The target is the ribosomal protein S18 acetylase RimI from Bacteroidota, possibly one domain of it: MNTIKISRITIKDLLLLRKISIQTFTETFTATNSAENLAAYVQDKLNLEQLTFEISNPNSQFYIAYANDEAVGYIKLNFDDAQTERIAGNTLEVHRIYVSQAFHGKKIGQLLLDKALQIGKDSGVGSIWLGVWEENHKAIQFYTKNGFVIFDKHDFMMGNDKQTDLLMKLNI

The starting design is a 72-residue minibinder: MSLEEMTEEEKVQAEILGTLKKIIDKYKNDPKKKKFYKKMFEELYEIFSPKVKEIFKEPLEKLYKIFEELAK

The predicted pose of the binder on its target:
């Protein structure tokens, strides 16, 4: 059984962050999006400059899960003005949570979510929230099992396609 | 010092330095973030190769002084 370690990363880990971000995004969305839409997202949102700005925001935190020194998943957490929505109260956003496809079914997603919950408690926020694509039923079931409830929804763009995210929240 | 011998990793380090300048310009007047930026710069400097540190010595020293001032 692999030992899983979750560590906060900083600017010195930027190339590793870019690699795992592109890998997990591509794996997650390749079945439901054209290669053109995936490439455009990677070019626009996961390029070196964009990730440098994101990891250099003191209100965002990135963590990588390692299995025997291999990066196998990551989370991005947003505080305060780094959050993508205005949510009432003092909140923490789980903006990205991804696990390498080769490591699905090994509870790494649960470990990453547990880390986010601990960080939220240590930071004194009252709740943790996230957006999840309405058709991602497996993810919705995962968050529901962990006590998250749907409280809103919003649209987002994947290329030229408008999609709907559900906003889910857990009080802590 | 030979300019043509930068590795691909060193070329990426130079690109990161250019992005850091944009970050400074965006955040230079935000004193609440001063300690974070000083620590960030120190961590970034640690990963730069000796060649990148020498080639870009003056820009790096200038940035260090800016982040020192922000940390005051």

The site is mostly helical, with target Ile11, Leu14, Leu15, Leu48 and Phe53 offering hydrophobic surface among more polar residues. Binder helix 1 starts against the leucines, Glu49, Thr52 and Phe53, while helix 2 spans from target Pro58 and Ser56 to Ile11 and Lys12. All structures and outcomes here are computed, not measured.

## Candidate 1: Ile24Leu + Phe36Tyr

Carrying Ile24Leu + Phe36Tyr, the design is predicted to bind more strongly than the start, and becomes the running best. Binder Phe36 rests against target Ser56, Asn57 and Pro58; tyrosine keeps Pro58 and hydrogen-bonds to the Ser56 backbone. The added hydroxyl may explain the gain, but Leu24, though off the interface, could contribute.

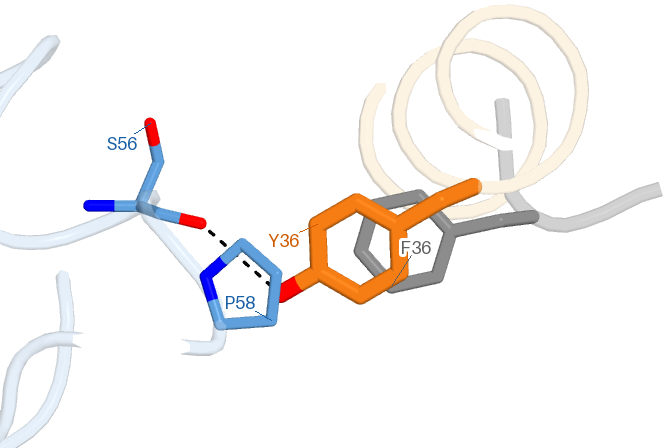
Phe36Tyr beside target Ser56 and Pro58, with the old side chain overlaid in gray, the new one orange and target residues blue. The close-ups each come from a single predicted structure, whose polar contacts are dashed; the text counts only contacts that most of the models share.

## Candidate 2: Val12Ile + Phe48Leu

In predicted binding, Val12Ile + Phe48Leu improves on the running best, and both substitutions carry forward. Binder Val12 touches target Leu15, and the larger isoleucine also reaches target Leu48, plausibly covering more hydrophobic surface. Binder position 48 has no stable target contact either way, but its share is not isolated.

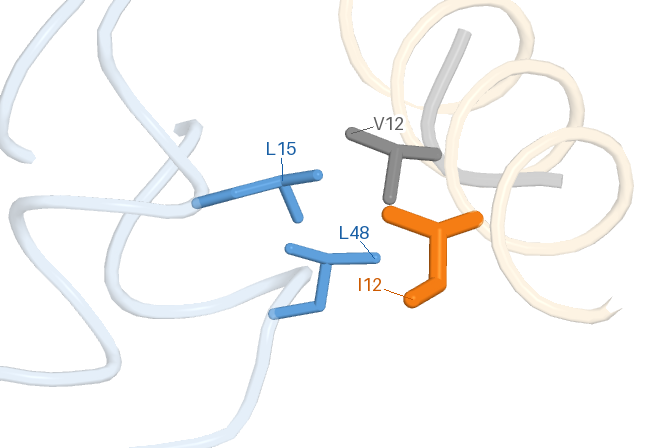
Val12Ile with target Leu15 and Leu48.

## Candidate 3: Tyr64Lys

The Tyr64Lys variant's computed affinity stays about level with the running best, which stands. Neither residue at this helix 3 position engages the target, which may explain the tolerance.

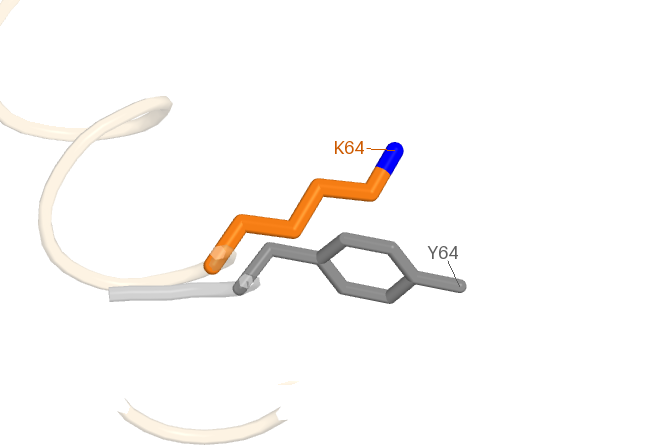
Tyr64Lys, with no target residue close enough to draw.

## Candidate 4: Tyr36Met + Met40Gln

The Tyr36Met + Met40Gln variant is modelled as a worse binder than the running best and is dropped. Binder Tyr36 now lies against target Ser56, Asn57 and Pro58, of which methionine keeps only Pro58. Binder Gln40 hydrogen-bonds to the target's Ser56 backbone but gives up methionine's contact with Ile11. The new bond apparently cannot repay the lost packing.

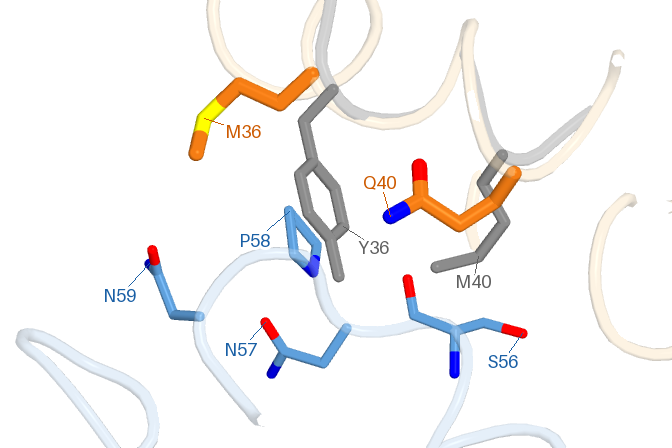
Tyr36Met + Met40Gln with target Ser56, Asn57, Pro58 and Asn59.

## Candidate 5: Glu15Trp + Ile47His

After Glu15Trp + Ile47His, the binder is expected to lose affinity, so the running best stands. Binder Trp15 adds target Glu49 to the existing Leu48 contact, and His47, like isoleucine, meets target Lys12. However, binder Thr19 loses target Glu49 and Thr52. Tryptophan's bulk or histidine's polarity could be responsible.

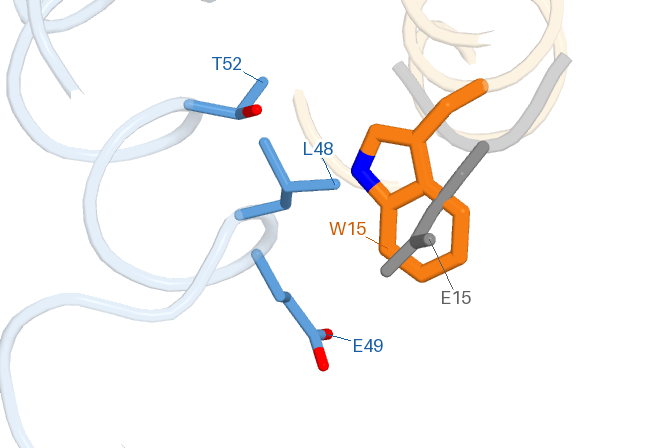
Glu15Trp with target Leu48, Glu49 and Thr52.

## Candidate 6: Ile12Leu + Met40Tyr

Carrying Ile12Leu + Met40Tyr, the design is predicted to bind more weakly than the running best and is set aside. Binder position 12 loses target Leu48 and only grazes Leu15, while position 40 trades target Ile11 for Thr52. The binder shifts, and its Ile16 leaves target Ile11 and Leu14, suggesting that one or both new shapes fit poorly.

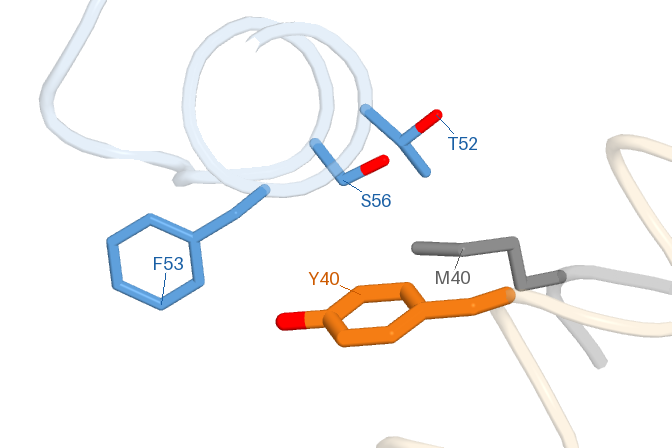
Met40Tyr with target Thr52, Phe53 and Ser56.

## Candidate 7: Tyr27Trp

In modelled binding, Tyr27Trp is a large improvement over the running best and is kept. Neither ring at this helix 1 position holds a target contact, so direct packing does not explain it. The binder repositions: its Lys22, Lys26 and Met40 gain packing against target Glu49, Phe53 and Thr52 respectively, while its Ile12 and Ile16 lose contacts. The larger ring may alter how the binder's helices sit together.

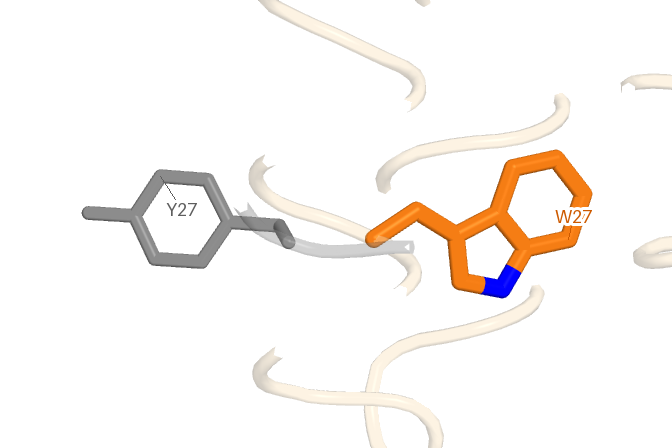
Tyr27Trp, with no target residue within drawing range.

## Candidate 8: Tyr36Asn + Glu43Val

The Tyr36Asn + Glu43Val variant's predicted affinity sinks far below the running best, and it is discarded. Beforehand, binder Tyr36 meets target Ser56 and binder Glu43 meets target Ile11. Shorter side chains might lose both contacts, but the complex is too uncertain to confirm this.

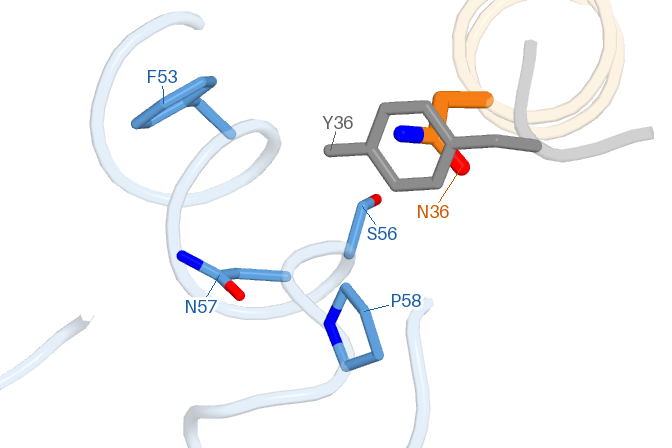
Tyr36Asn with target Phe53, Ser56, Asn57 and Pro58.

## Candidate 9: Met40Ile + Leu44Phe

The Met40Ile + Leu44Phe variant is computed to be a far worse binder than the running best and is not kept. Binder Met40 spans target Thr52, Phe53 and Ser56; the shorter, branched isoleucine meets Ile11 and Ser56 in a shifted pose. Binder position 44 stays against target Ile11. Lost reach at 40 and added bulk at 44 are both plausible causes.

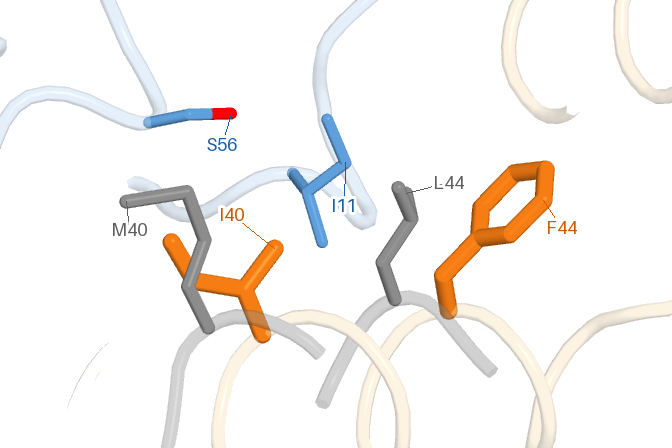
Met40Ile + Leu44Phe with target Ile11 and Ser56.

## Candidate 10: Tyr36Trp

After Tyr36Trp, the binder shows a large predicted loss in affinity, and the running best stands. Tryptophan keeps target Ser56, adds a hydrogen bond to its backbone and reaches Pro58. Yet the binder moves, and its Met40 leaves target Thr52 and Phe53. The bigger ring seems to gain local contacts at its neighbor's expense.

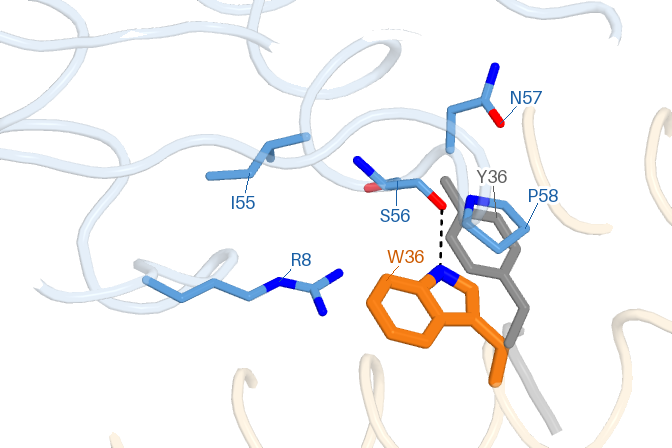
Tyr36Trp with target Arg8, Ile55, Ser56, Asn57 and Pro58.

## Candidate 11: Thr19Val

Carrying Thr19Val, the design is predicted to bind more strongly than the running best and replaces it. This helix 1 substitution swaps a hydroxyl for a methyl, keeping target Glu49 and Thr52 and adding Leu48. A nonpolar group of similar shape probably suits that leucine better and costs less to bury. Binder Met40 also regains target Ile11.

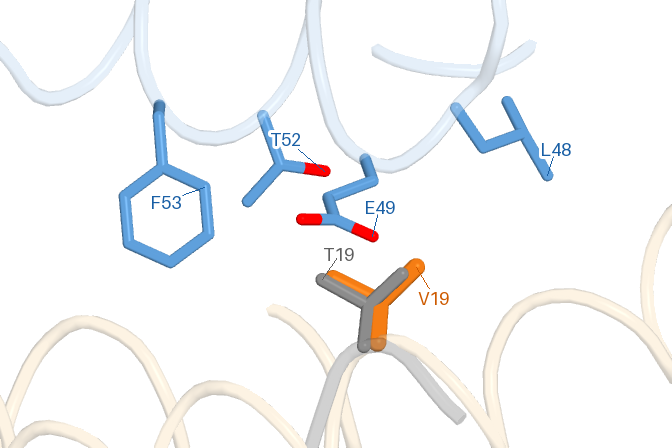
Thr19Val with target Leu48, Glu49, Thr52 and Phe53.

## Candidate 12: Ile16Glu + Lys22Arg

In computed binding, Ile16Glu + Lys22Arg is a large step backward from the running best and is dropped. Binder Ile16 brushes target Leu15 and Leu48, and binder Lys22 lies along target Glu49 and Phe53. The variant cannot be placed reliably. Charge beside the leucines is a plausible cause, though the arginine may also matter.

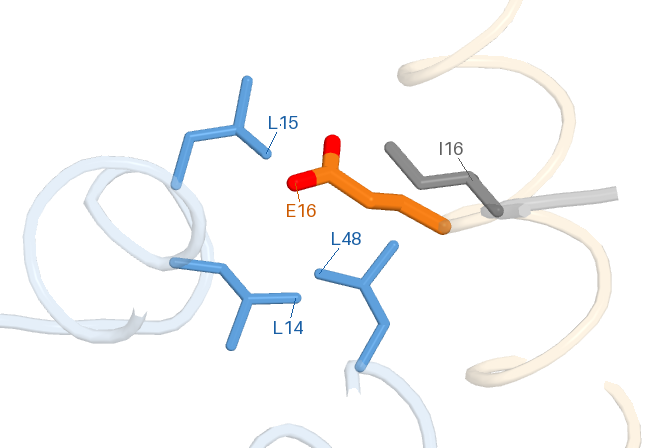
Ile16Glu with target Leu14, Leu15 and Leu48.

## Candidate 13: Val19Asn + Glu43Trp

The Val19Asn + Glu43Trp variant's modelled affinity falls far below the running best, which stands. A polar amide replaces the valine facing target Leu48, Glu49 and Thr52, and a bulky ring replaces the glutamate against target Ile11. Either could disrupt packing, but no dependable arrangement emerges to show how.

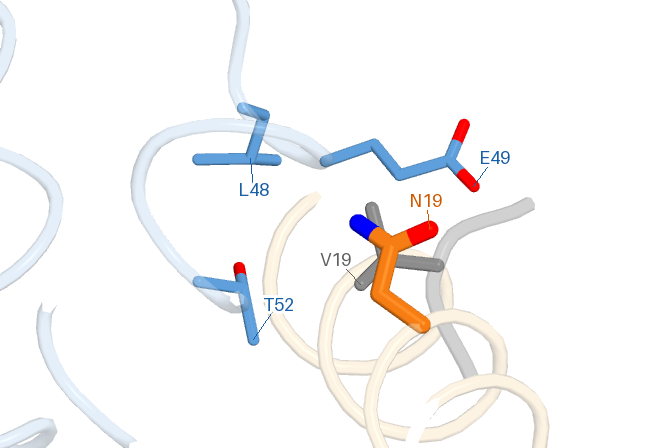
Val19Asn with target Leu48, Glu49 and Thr52.

## Candidate 14: Ile47Val

The Ile47Val variant is predicted to bind about as well as the running best, so isoleucine stays. On helix 2, valine keeps target Ile11 and Leu15 but no longer reaches Lys12 or Leu14, suggesting that those last contacts add little.

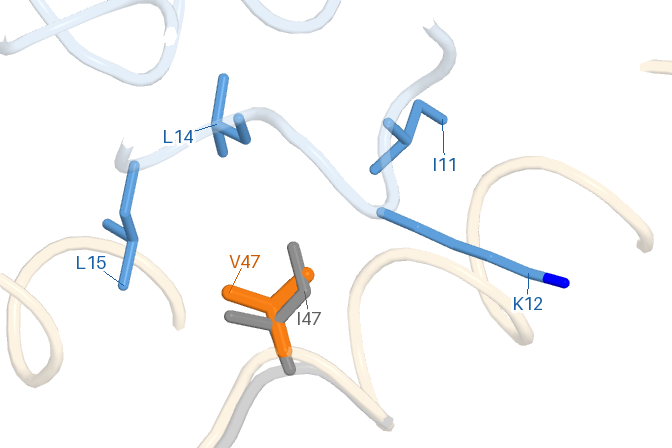
Ile47Val with target Ile11, Lys12, Leu14 and Leu15.

## Candidate 15: Ile66Glu

After Ile66Glu, expected affinity roughly matches the running best, and the substitution is not adopted. This helix 3 position stays off the interface. Binder Met40 loses target Ile11 without evident cost.

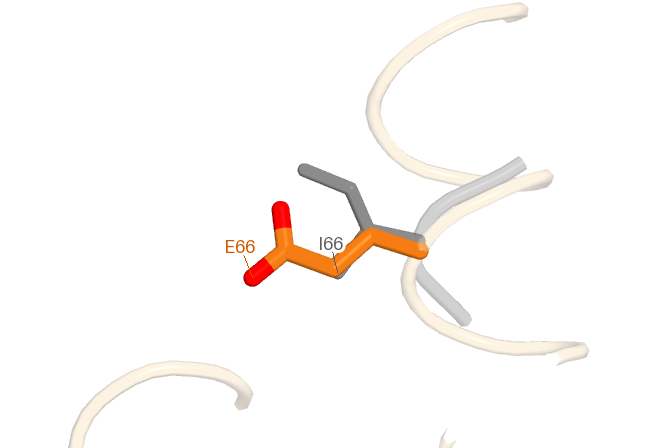
Ile66Glu, with no target residue near enough to show.

## Candidate 16: Leu3Glu

Carrying Leu3Glu, the design is predicted to bind much like the running best, which remains unchanged. This loop position has no lasting target contact before or after, so the charge probably sits in solvent.

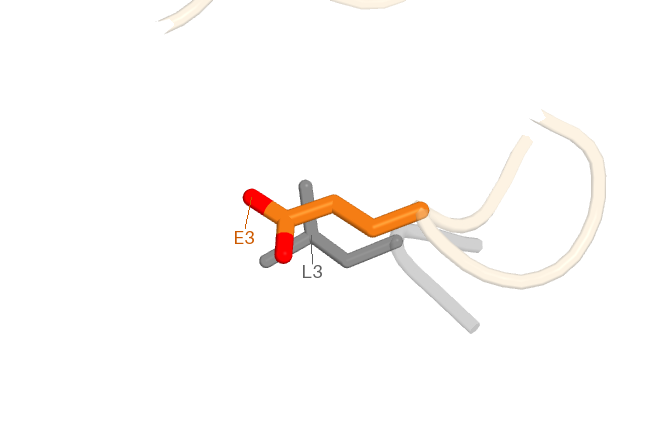
Leu3Glu, with no target residue close enough to appear.

## Candidate 17: Leu44Phe

In predicted binding, Leu44Phe is a large step backward from the running best and is rejected. Both side chains touch target Ile11, but the binder shifts and its Val19 loses target Leu48. The ring appears too bulky here. It could alone account for candidate 9's loss, leaving the effect of Met40Ile unresolved.

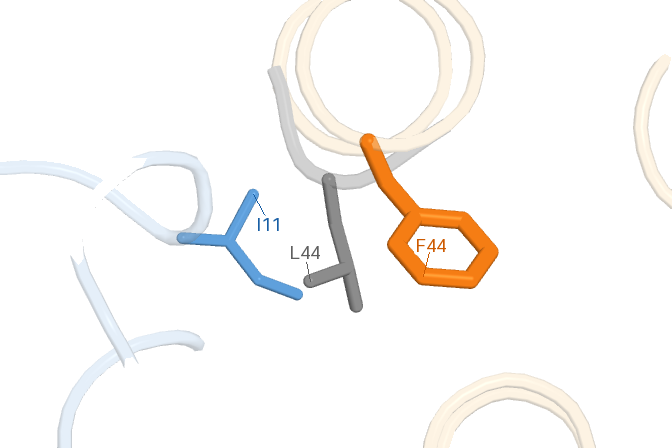
Leu44Phe with target Ile11.

## The resulting design

The best design carries Val12Ile + Thr19Val + Ile24Leu + Tyr27Trp + Phe36Tyr + Phe48Leu. Its interface is confidently modelled, and it is predicted to bind far better than the start.

Its sequence is: MSLEEMTEEEKIQAEILGVLKKILDKWKNDPKKKKYYKKMFEELYEILSPKVKEIFKEPLEKLYKIFEELAK

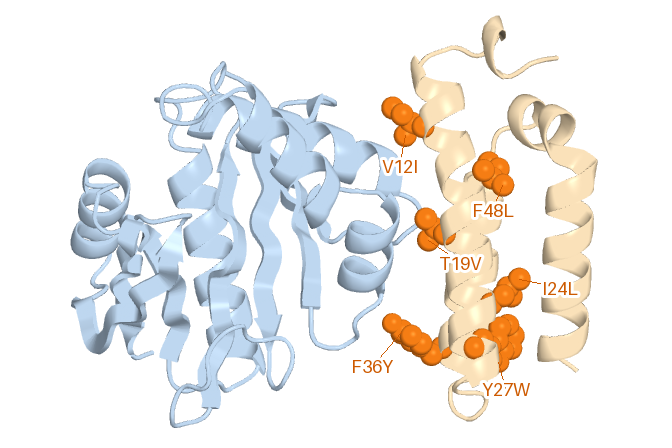
The final complex, with the target pale blue, the binder pale orange and side chains that differ from the start as orange spheres.

## What this target wants

The predictions favor closely fitted, largely nonpolar packing from two helices. On binder helix 1, they prefer valine to threonine at 19, against target Leu48, Glu49 and Thr52. Binder Lys22 and Lys26 lay their long side chains against target Phe53, while binder Ile12 and Gln13 meet target Arg18 and Leu15. Tryptophan at binder position 27 brings a large predicted gain, apparently indirectly.

On helix 2, the favored set is tyrosine at 36 beside target Ser56, flexible methionine at 40 across target Thr52, Phe53 and Ser56, and glutamate at 43 and leucine at 44 against target Ile11. Binder position 47 accepts isoleucine or valine against target Ile11 and Leu15.

The clearest substitutions to avoid are Tyr36Trp and Leu44Phe, whose extra bulk accompanies a shifted binder. Polar replacements at binder positions 16, 19, 36 and 40, and hydrophobic ones at 43, also fare poorly, though only tested in pairs. The charges tried at binder positions 3, 64 and 66 make little difference. Overall, the predictions favor preserving the fit of both helices over adding a local contact that disturbs it.